Designing a nanobody against a Sphingobium integron gene cassette protein

This site on an integron gene cassette protein from Sphingobium poses a problem of mixed chemistry. A patch of methionines and aromatic rings lies beside strands and loops bearing both acidic and basic side chains, so a binder must cover nonpolar surface while accommodating charges of either sign. All structures and binding effects here are computed predictions, not measurements.

Target sequence: MIISFIDERFELVDTDNFRELKLAATAPLPPRMLKDQLGRIDGDHVWVGEPWFLAQPCAESHEWVGLFRQMKEYASGMGWVDSSGAIRVHIETSHDESITG

Starting nanobody: QVQLVESGGGLVQAGGSLKVSCAASGRTSSISYMAWFRQAPGKEREFVSGIARNGRAEYADSVKGRFTISRDNTKNTVSLQMDSLKPEDTAVYYCAAVNYFIRYPDDEDLYNYWGQGTQVTVSS

Structure prediction before any mutation:
Amino acid sequence: MIISFIDERFELVDTDNFRELKLAATAPLPPRMLKDQLGRIDGDHVWVGEPWFLAQPCAESHEWVGLFRQMKEYASGMGWVDSSGAIRVHIETSHDESITG
Amino acid sequence: QVQLVESGGGLVQAGGSLKVSCAASGRTSSISYMAWFRQAPGKEREFVSGIARNGRAEYADSVKGRFTISRDNTKNTVSLQMDSLKPEDTAVYYCAAVNYFIRYPDDEDLYNYWGQGTQVTVSS
Repeated sequence: MIISFIDERFELVDTDNFRELKLAATAPLPPRMLKDQLGRIDGDHVWVGEPWFLAQPCAESHEWVGLFRQMKEYASGMGWVDSSGAIRVHIETSHDESITG
Repeated sequence: QVQLVESGGGLVQAGGSLKVSCAASGRTSSISYMAWFRQAPGKEREFVSGIARNGRAEYADSVKGRFTISRDNTKNTVSLQMDSLKPEDTAVYYCAAVNYFIRYPDDEDLYNYWGQGTQVTVSS
């Protein structure tokens, strides 16, 4: 499951993959855009609230919502859900700007 | 970028104990989960144990009750204390890490950082 940045908006793709969750970007994103659309920034991560996920088209499926909440319950047991119910999502910049050094 | 270096492998008698350690360096604050996998000669690599940043640990059934994983976040080190060792525990032990959420920690394909491994040999 991937949060992608498309046409200046974040959207959820690979929505049937409950094995992983990350944000994928081709270039560094402005912190303001992350904060305004997704949530609290924490280093290389953003804390994304459940309402953002439930606003996605896939959340029209009760079966999808059930599987998503099972995934969130597992994440909660690992400390990847905060006291507000937000999920810790890694920001992965996939453009290969070789890490030199 | 995260680099992982294992240490502490060696030769031990059956019923004995050994501790292996994994030191992480680089962008270690991004690490969400660290795990140990092992590969015996002629076998596929298998999950042994893993630990989240909050200290929650998971174990393969074959090692549960004998192995203990621990994490030192200040040193970015994960250790595996192996007690009651059996010849079947003979393998190369690999440290692995991931910086994003994963649900099935036994799926090696989900991990994006790997160490080179340390040999553990248990003689009868």

Numbering runs sequentially along each chain, without an antibody scheme. Substitutions are always in the binder, and each mutant is built on and compared with the baseline, the best design so far.

1. Is N54S+R56G likely to strengthen binding? No, it probably weakens it. In the baseline, both CDR2 residues rest against target M78, and binder N54 hydrogen-bonds to the backbone of target G77 and M78. Shorter side chains plausibly give up that hold, although the mutant cannot be placed reliably.

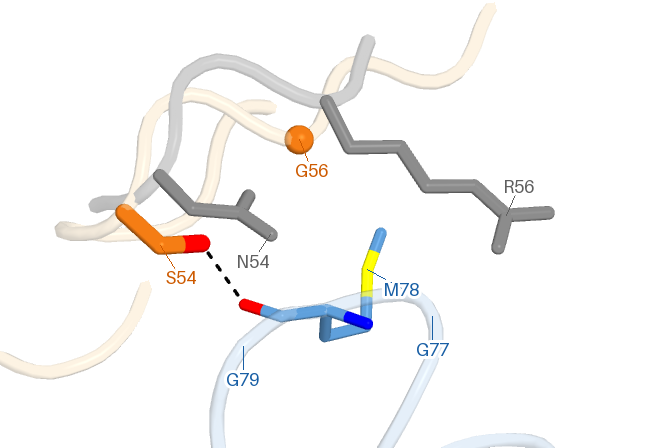
N54S+R56G beside target G77, M78 and G79, with old side chains gray, new ones orange and target residues blue. Only one of the repeated predictions is pictured each time, with dashes for its possible hydrogen bonds; the text counts only contacts that most of the models share.

2. Is N99L+Y104Q predicted to be affinity-enhancing, affinity-reducing or affinity-neutral? Affinity-reducing. In CDR3, N99 lies against target H90 and bonds through its backbone to target H45, while Y104 leans on target R19. The mutant's position is uncertain, and either substitution could be responsible.

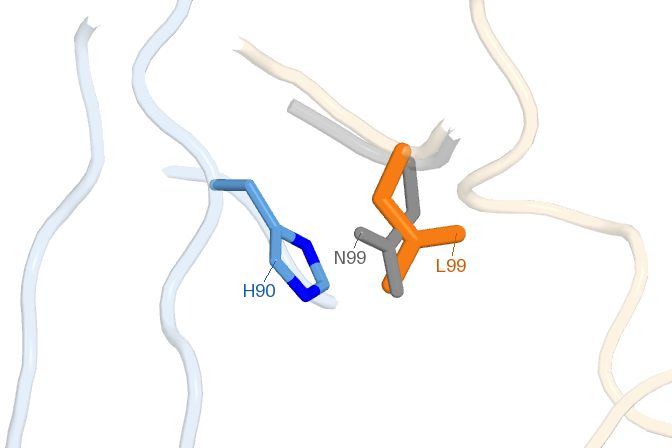
N99L near target H90, with the mutant overlaid on the baseline pose.

3. Is the S32D+Y33I mutant predicted to bind more strongly? No, it appears to bind more weakly. Both original CDR1 residues touch target W80, and S32 hydrogen-bonds to target R88. Aspartate might seem a natural partner for that arginine, but no dependable structure emerges to show such a pairing.

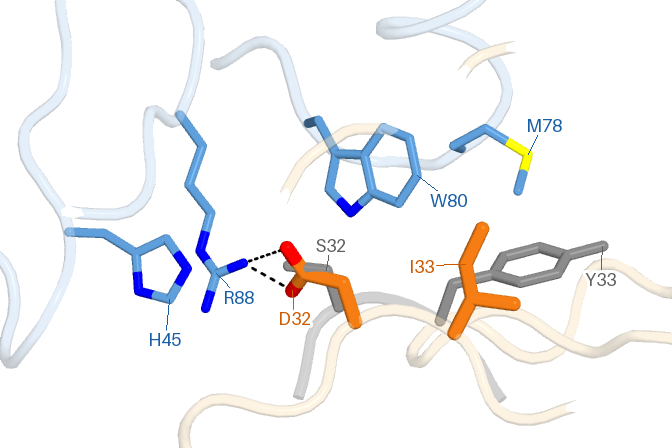
S32D+Y33I with target H45, M78, W80 and R88.

4. Does predicted binding survive N112Q intact? Yes, and it improves. N112 in CDR3 has no steady partner, whereas glutamine, one methylene longer, hydrogen-bonds to target E92. Binder S30 also gains a hydrogen bond to target D44, so the benefit may be partly indirect. N112Q joins the baseline.

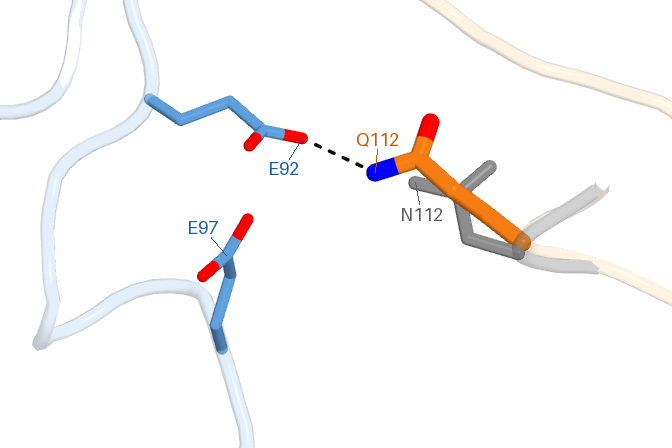
N112Q with target E92 and E97.

5. Would ordering S30N+L110G be expected to give me a better binder? No, a far worse one. In the baseline, S30 in CDR1 bonds to target D44, and L110 in CDR3 lies against target R19. Glycine removes a nonpolar side chain and may loosen the loop, but without a reliable mutant structure the cause stays open.

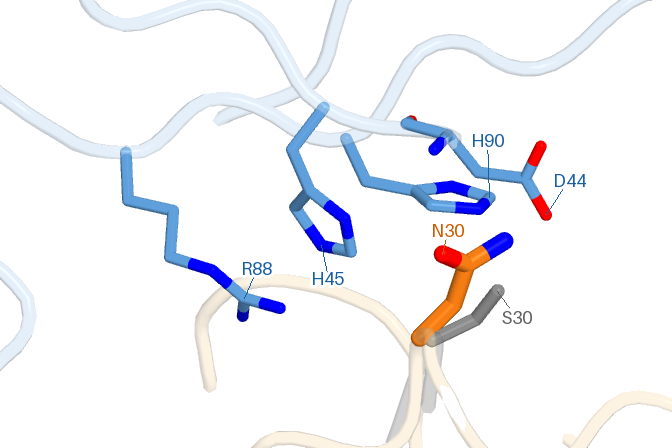
S30N overlaid on the baseline pose, near target D44, H45, R88 and H90.

6. Is S30N+N99R likely to strengthen binding? No, it probably weakens it. This again replaces the serine bonded to target D44, and puts a bulky cation where N99 meets target H45 and H90. The new contacts are uncertain. S30N is shared with the previous mutant, but neither isolates its effect.

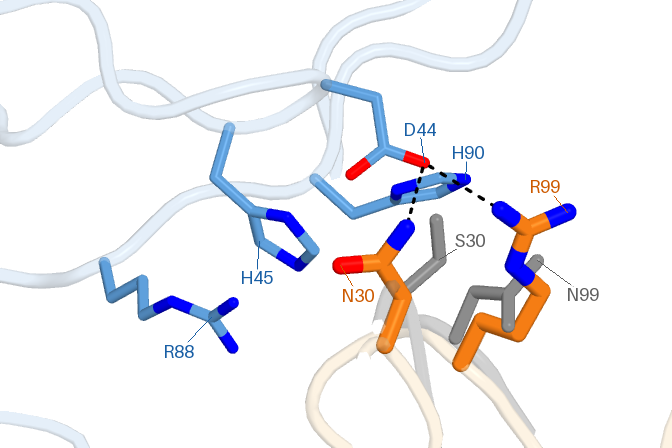
S30N+N99R with target D44, H45, R88 and H90.

7. Should Y100K be expected to enhance affinity, reduce it or leave it unchanged? It should enhance it greatly. The CDR3 tyrosine lies against target E20, K22 and E92. Lysine keeps contact with E20 and K22 and forms a salt bridge to E20, suggesting that a positive charge suits this largely acidic spot better than a ring. Y100K is carried forward.

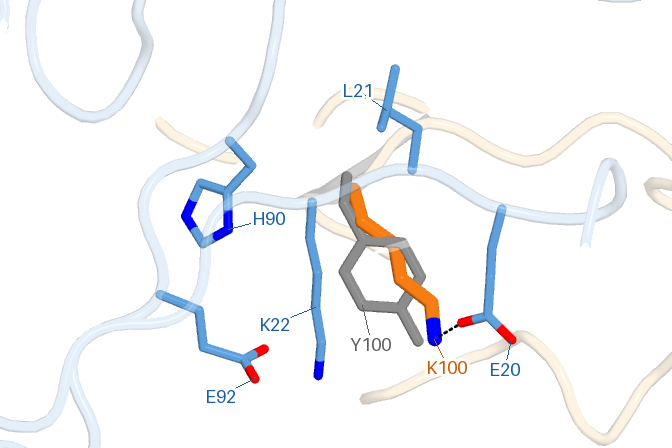
Y100K among target E20, L21, K22, H90 and E92.

8. Is the R53N+F101N mutant predicted to bind more strongly? Yes, much more strongly. In CDR2, R53 sits near the like charge of target R88, while N53 hydrogen-bonds to target W80. In CDR3, N101 gives up the phenylalanine's side-chain contacts with target E20, L21, M71 and A75. It keeps the backbone bond to L21, still touches W80 and adds a hydrogen bond to the R88 backbone. Relieved repulsion and new bonds apparently outweigh the losses, which include links from binder S32, N99 and R103 to target R88, H45 and M71, respectively. Both substitutions enter the baseline, their separate contributions unknown.

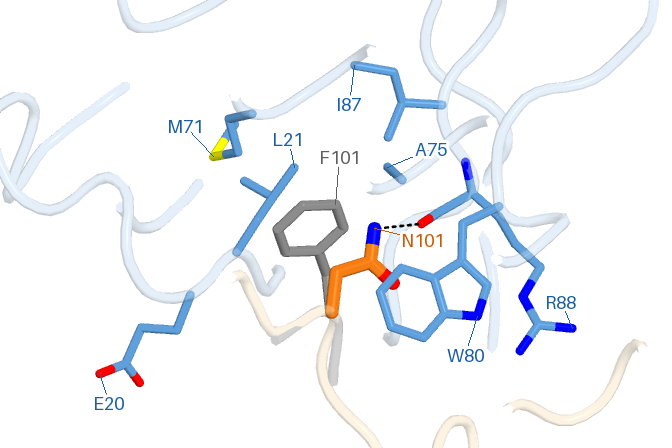
F101N with target L21, M71, A75, W80 and R88.

9. Does modelled binding survive R103F+D107E intact? Yes, and it improves. R103 in CDR3 touches target R19 and Y74. Phenylalanine keeps these contacts and the backbone bond to R19, and extends to target E20, L21, M71, A75 and W80, apparently covering surface that binder F101 has vacated. E107 preserves the salt bridge to target R19, and binder D109 gains one too. The pair shares the credit and is carried forward.

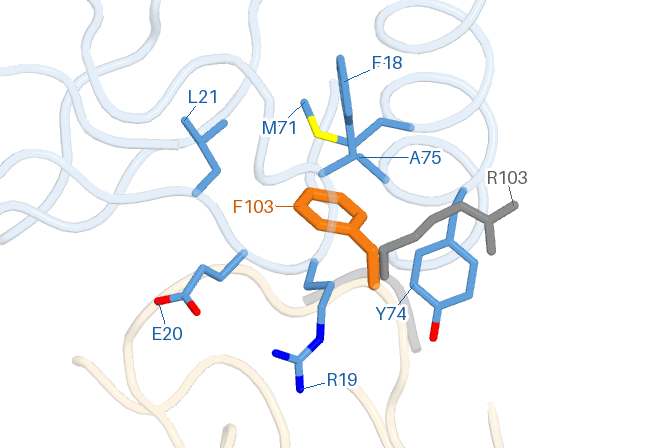
R103F with target R19, E20, L21, M71, Y74 and A75.

10. Would ordering F103W+L110R give me a better predicted binder? No, a far worse one. Tryptophan adds a hydrogen bond to the target M71 backbone but loses contact with target W80. R110 forms a salt bridge to target E20, yet brings positive charge beside target R19, where leucine is uncharged. Binder D109 loses its bridge to R19, and binder S30 its bond to target D44. Ring bulk, repulsion or both may be responsible.

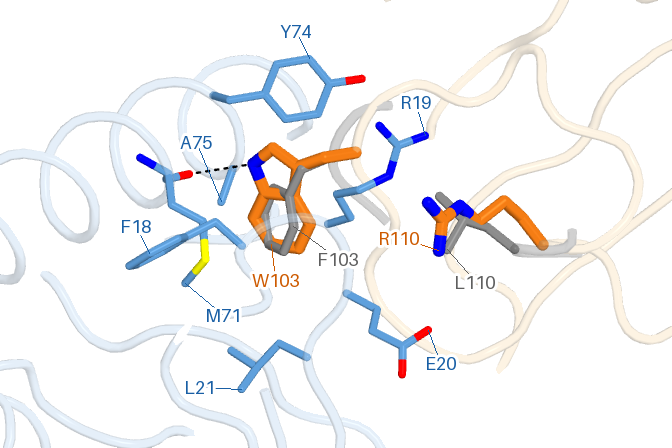
F103W+L110R with target R19, E20, L21, M71 and Y74.

11. Is S29Q+Q112N likely to strengthen binding? No, it is probably neutral, and the baseline stands. CDR1 position 29 only grazes target H45 and R88 with either side chain. Restoring N112 removes the bond to target E92, so that bond may matter less in this baseline, unless S29Q compensates.

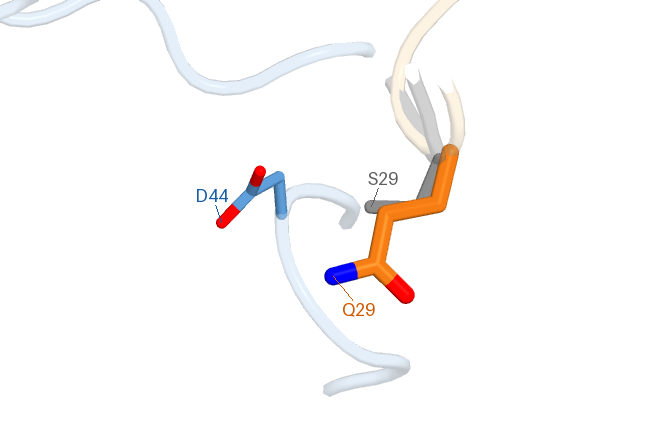
S29Q near target D44.

12. Is S30T+K100D predicted to be affinity-enhancing, affinity-reducing or affinity-neutral? Affinity-reducing. T30 touches target D44 without the serine's hydrogen bond. D100 gains a hydrogen bond to target H90, but trades the lysine's salt bridge for a negative charge close to target E20 and E92. The charge reversal is a plausible cause, though S30T may contribute.

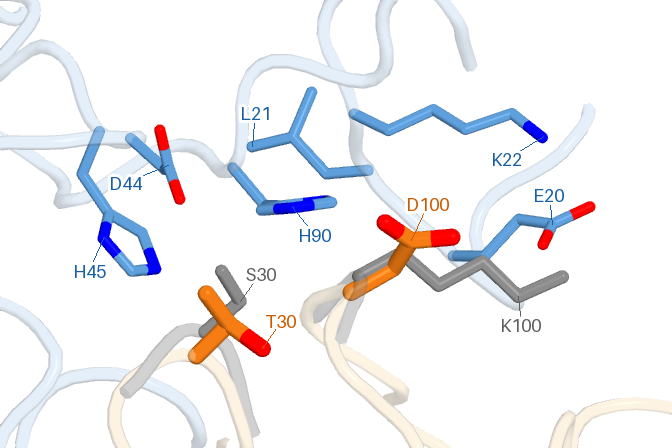
S30T+K100D with target E20, K22, D44 and H90.

13. Is the S32R mutant predicted to bind more strongly? No, it appears to bind far more weakly. Like serine, arginine touches target W80, but it also presses against target R88. Forcing a large cation against another likely explains the loss.

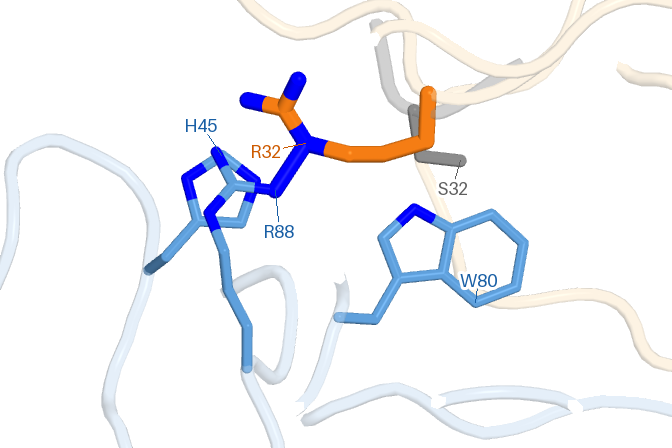
S32R with target H45, W80 and R88.

14. Does predicted binding survive Y104E+Q112T intact? Yes, at about the same level, so the baseline stays. E104 keeps the tyrosine's contact with target R19 and adds a salt bridge, while T112 loses the bond to target E92. Binder E58 also gains contact with target M78. These changes may cancel, or each may matter little.

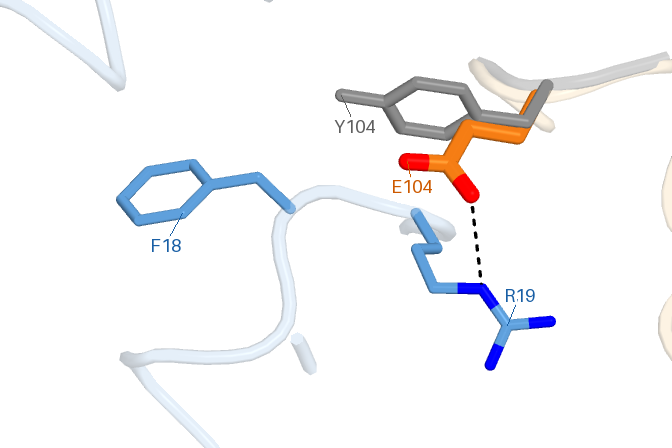
Y104E beside target F18 and R19.

15. Would ordering N99T+F103Y be expected to give me a better binder? No, a worse one. T99 adds a hydrogen bond to its neighbour, target H90, and Y103 touches the same target residues as phenylalanine. The contacts do not explain the decline, although burying the tyrosine hydroxyl without a partner could be costly.

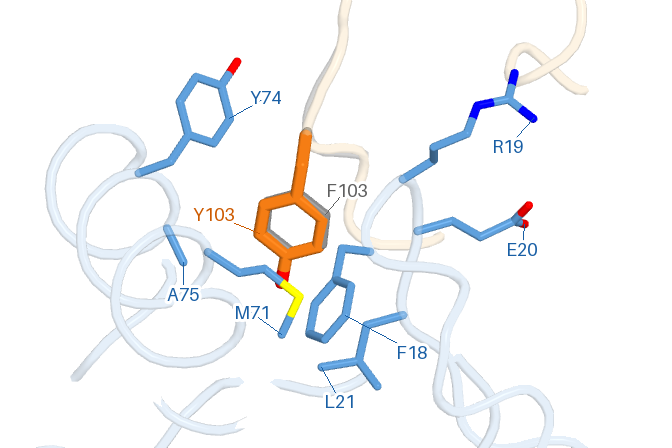
F103Y with target R19, L21, M71, Y74 and A75.

16. Is Y104E alone likely to strengthen binding? No, it is probably neutral, and it is not kept. Glutamate rests on target R19 as tyrosine does, this time without a salt bridge, and binder E58 again meets target M78. Comparison with mutant 14 suggests that Q112T also has little effect.

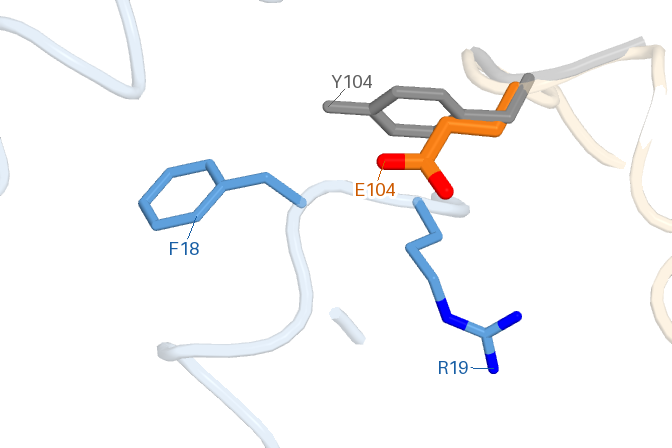
Y104E with target F18 and R19.

17. Should R27E+L110I be expected to enhance affinity, reduce it or leave it unchanged? It should reduce it sharply. CDR1 position 27 has no steady target contact before or after. L110 sits against target R19 and E20, whereas isoleucine, branched nearer the backbone, only skims them. That poorer fit may matter, but an indirect effect of R27E cannot be excluded.

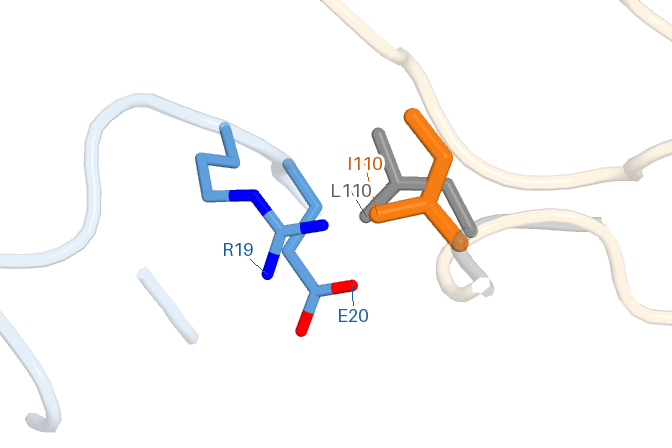
L110I beside target R19 and E20.

The best design overall is mutant 9, which carries R53N+Y100K+F101N+R103F+D107E+N112Q. It is predicted to bind far better than the starting nanobody, with a confidently modelled interface.

Final sequence: QVQLVESGGGLVQAGGSLKVSCAASGRTSSISYMAWFRQAPGKEREFVSGIANNGRAEYADSVKGRFTISRDNTKNTVSLQMDSLKPEDTAVYYCAAVNKNIFYPDEEDLYQYWGQGTQVTVSS

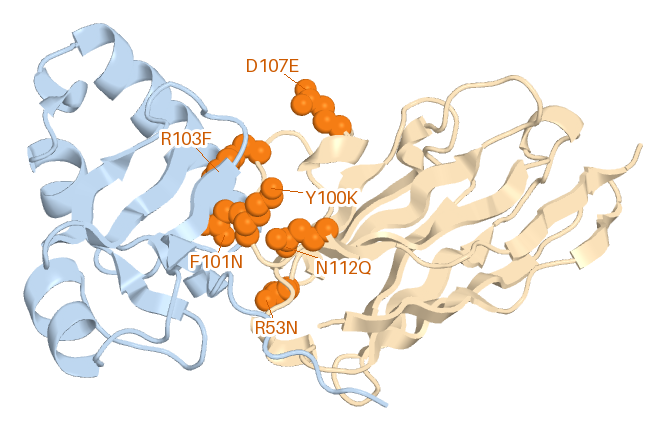
The whole final complex, with the target pale blue, the binder pale orange and side chains that differ from the start as orange spheres.

The predictions favor an interface carried mainly by CDR3, with the backbones of binder positions 101 and 103 bonded to target L21 and R19. The clearest side-chain preference is lysine at 100, facing target E20. Paired substitutions support phenylalanine at 103 on the nonpolar patch around target M71, Y74 and W80, and neutral, polar asparagines at 53 and 101 near target W80 and R88. Around target R19, the favored design has acidic side chains at 107 and 109 and leucine at 110.

Outside CDR3, the predictions favor keeping small serines at binder positions 30 and 32, and retaining Y33, N54 and R56 around target M78. Binder positions 29, 104 and, in the final setting, 112 appear tolerant of the substitutions tried. The main thing to avoid is like charge beside target R88, and probably beside target R19 and E20. Mutants that enlarge the ring at binder position 103 or replace binder N99 or L110 are also predicted to bind more weakly, though none of those changes is tested alone.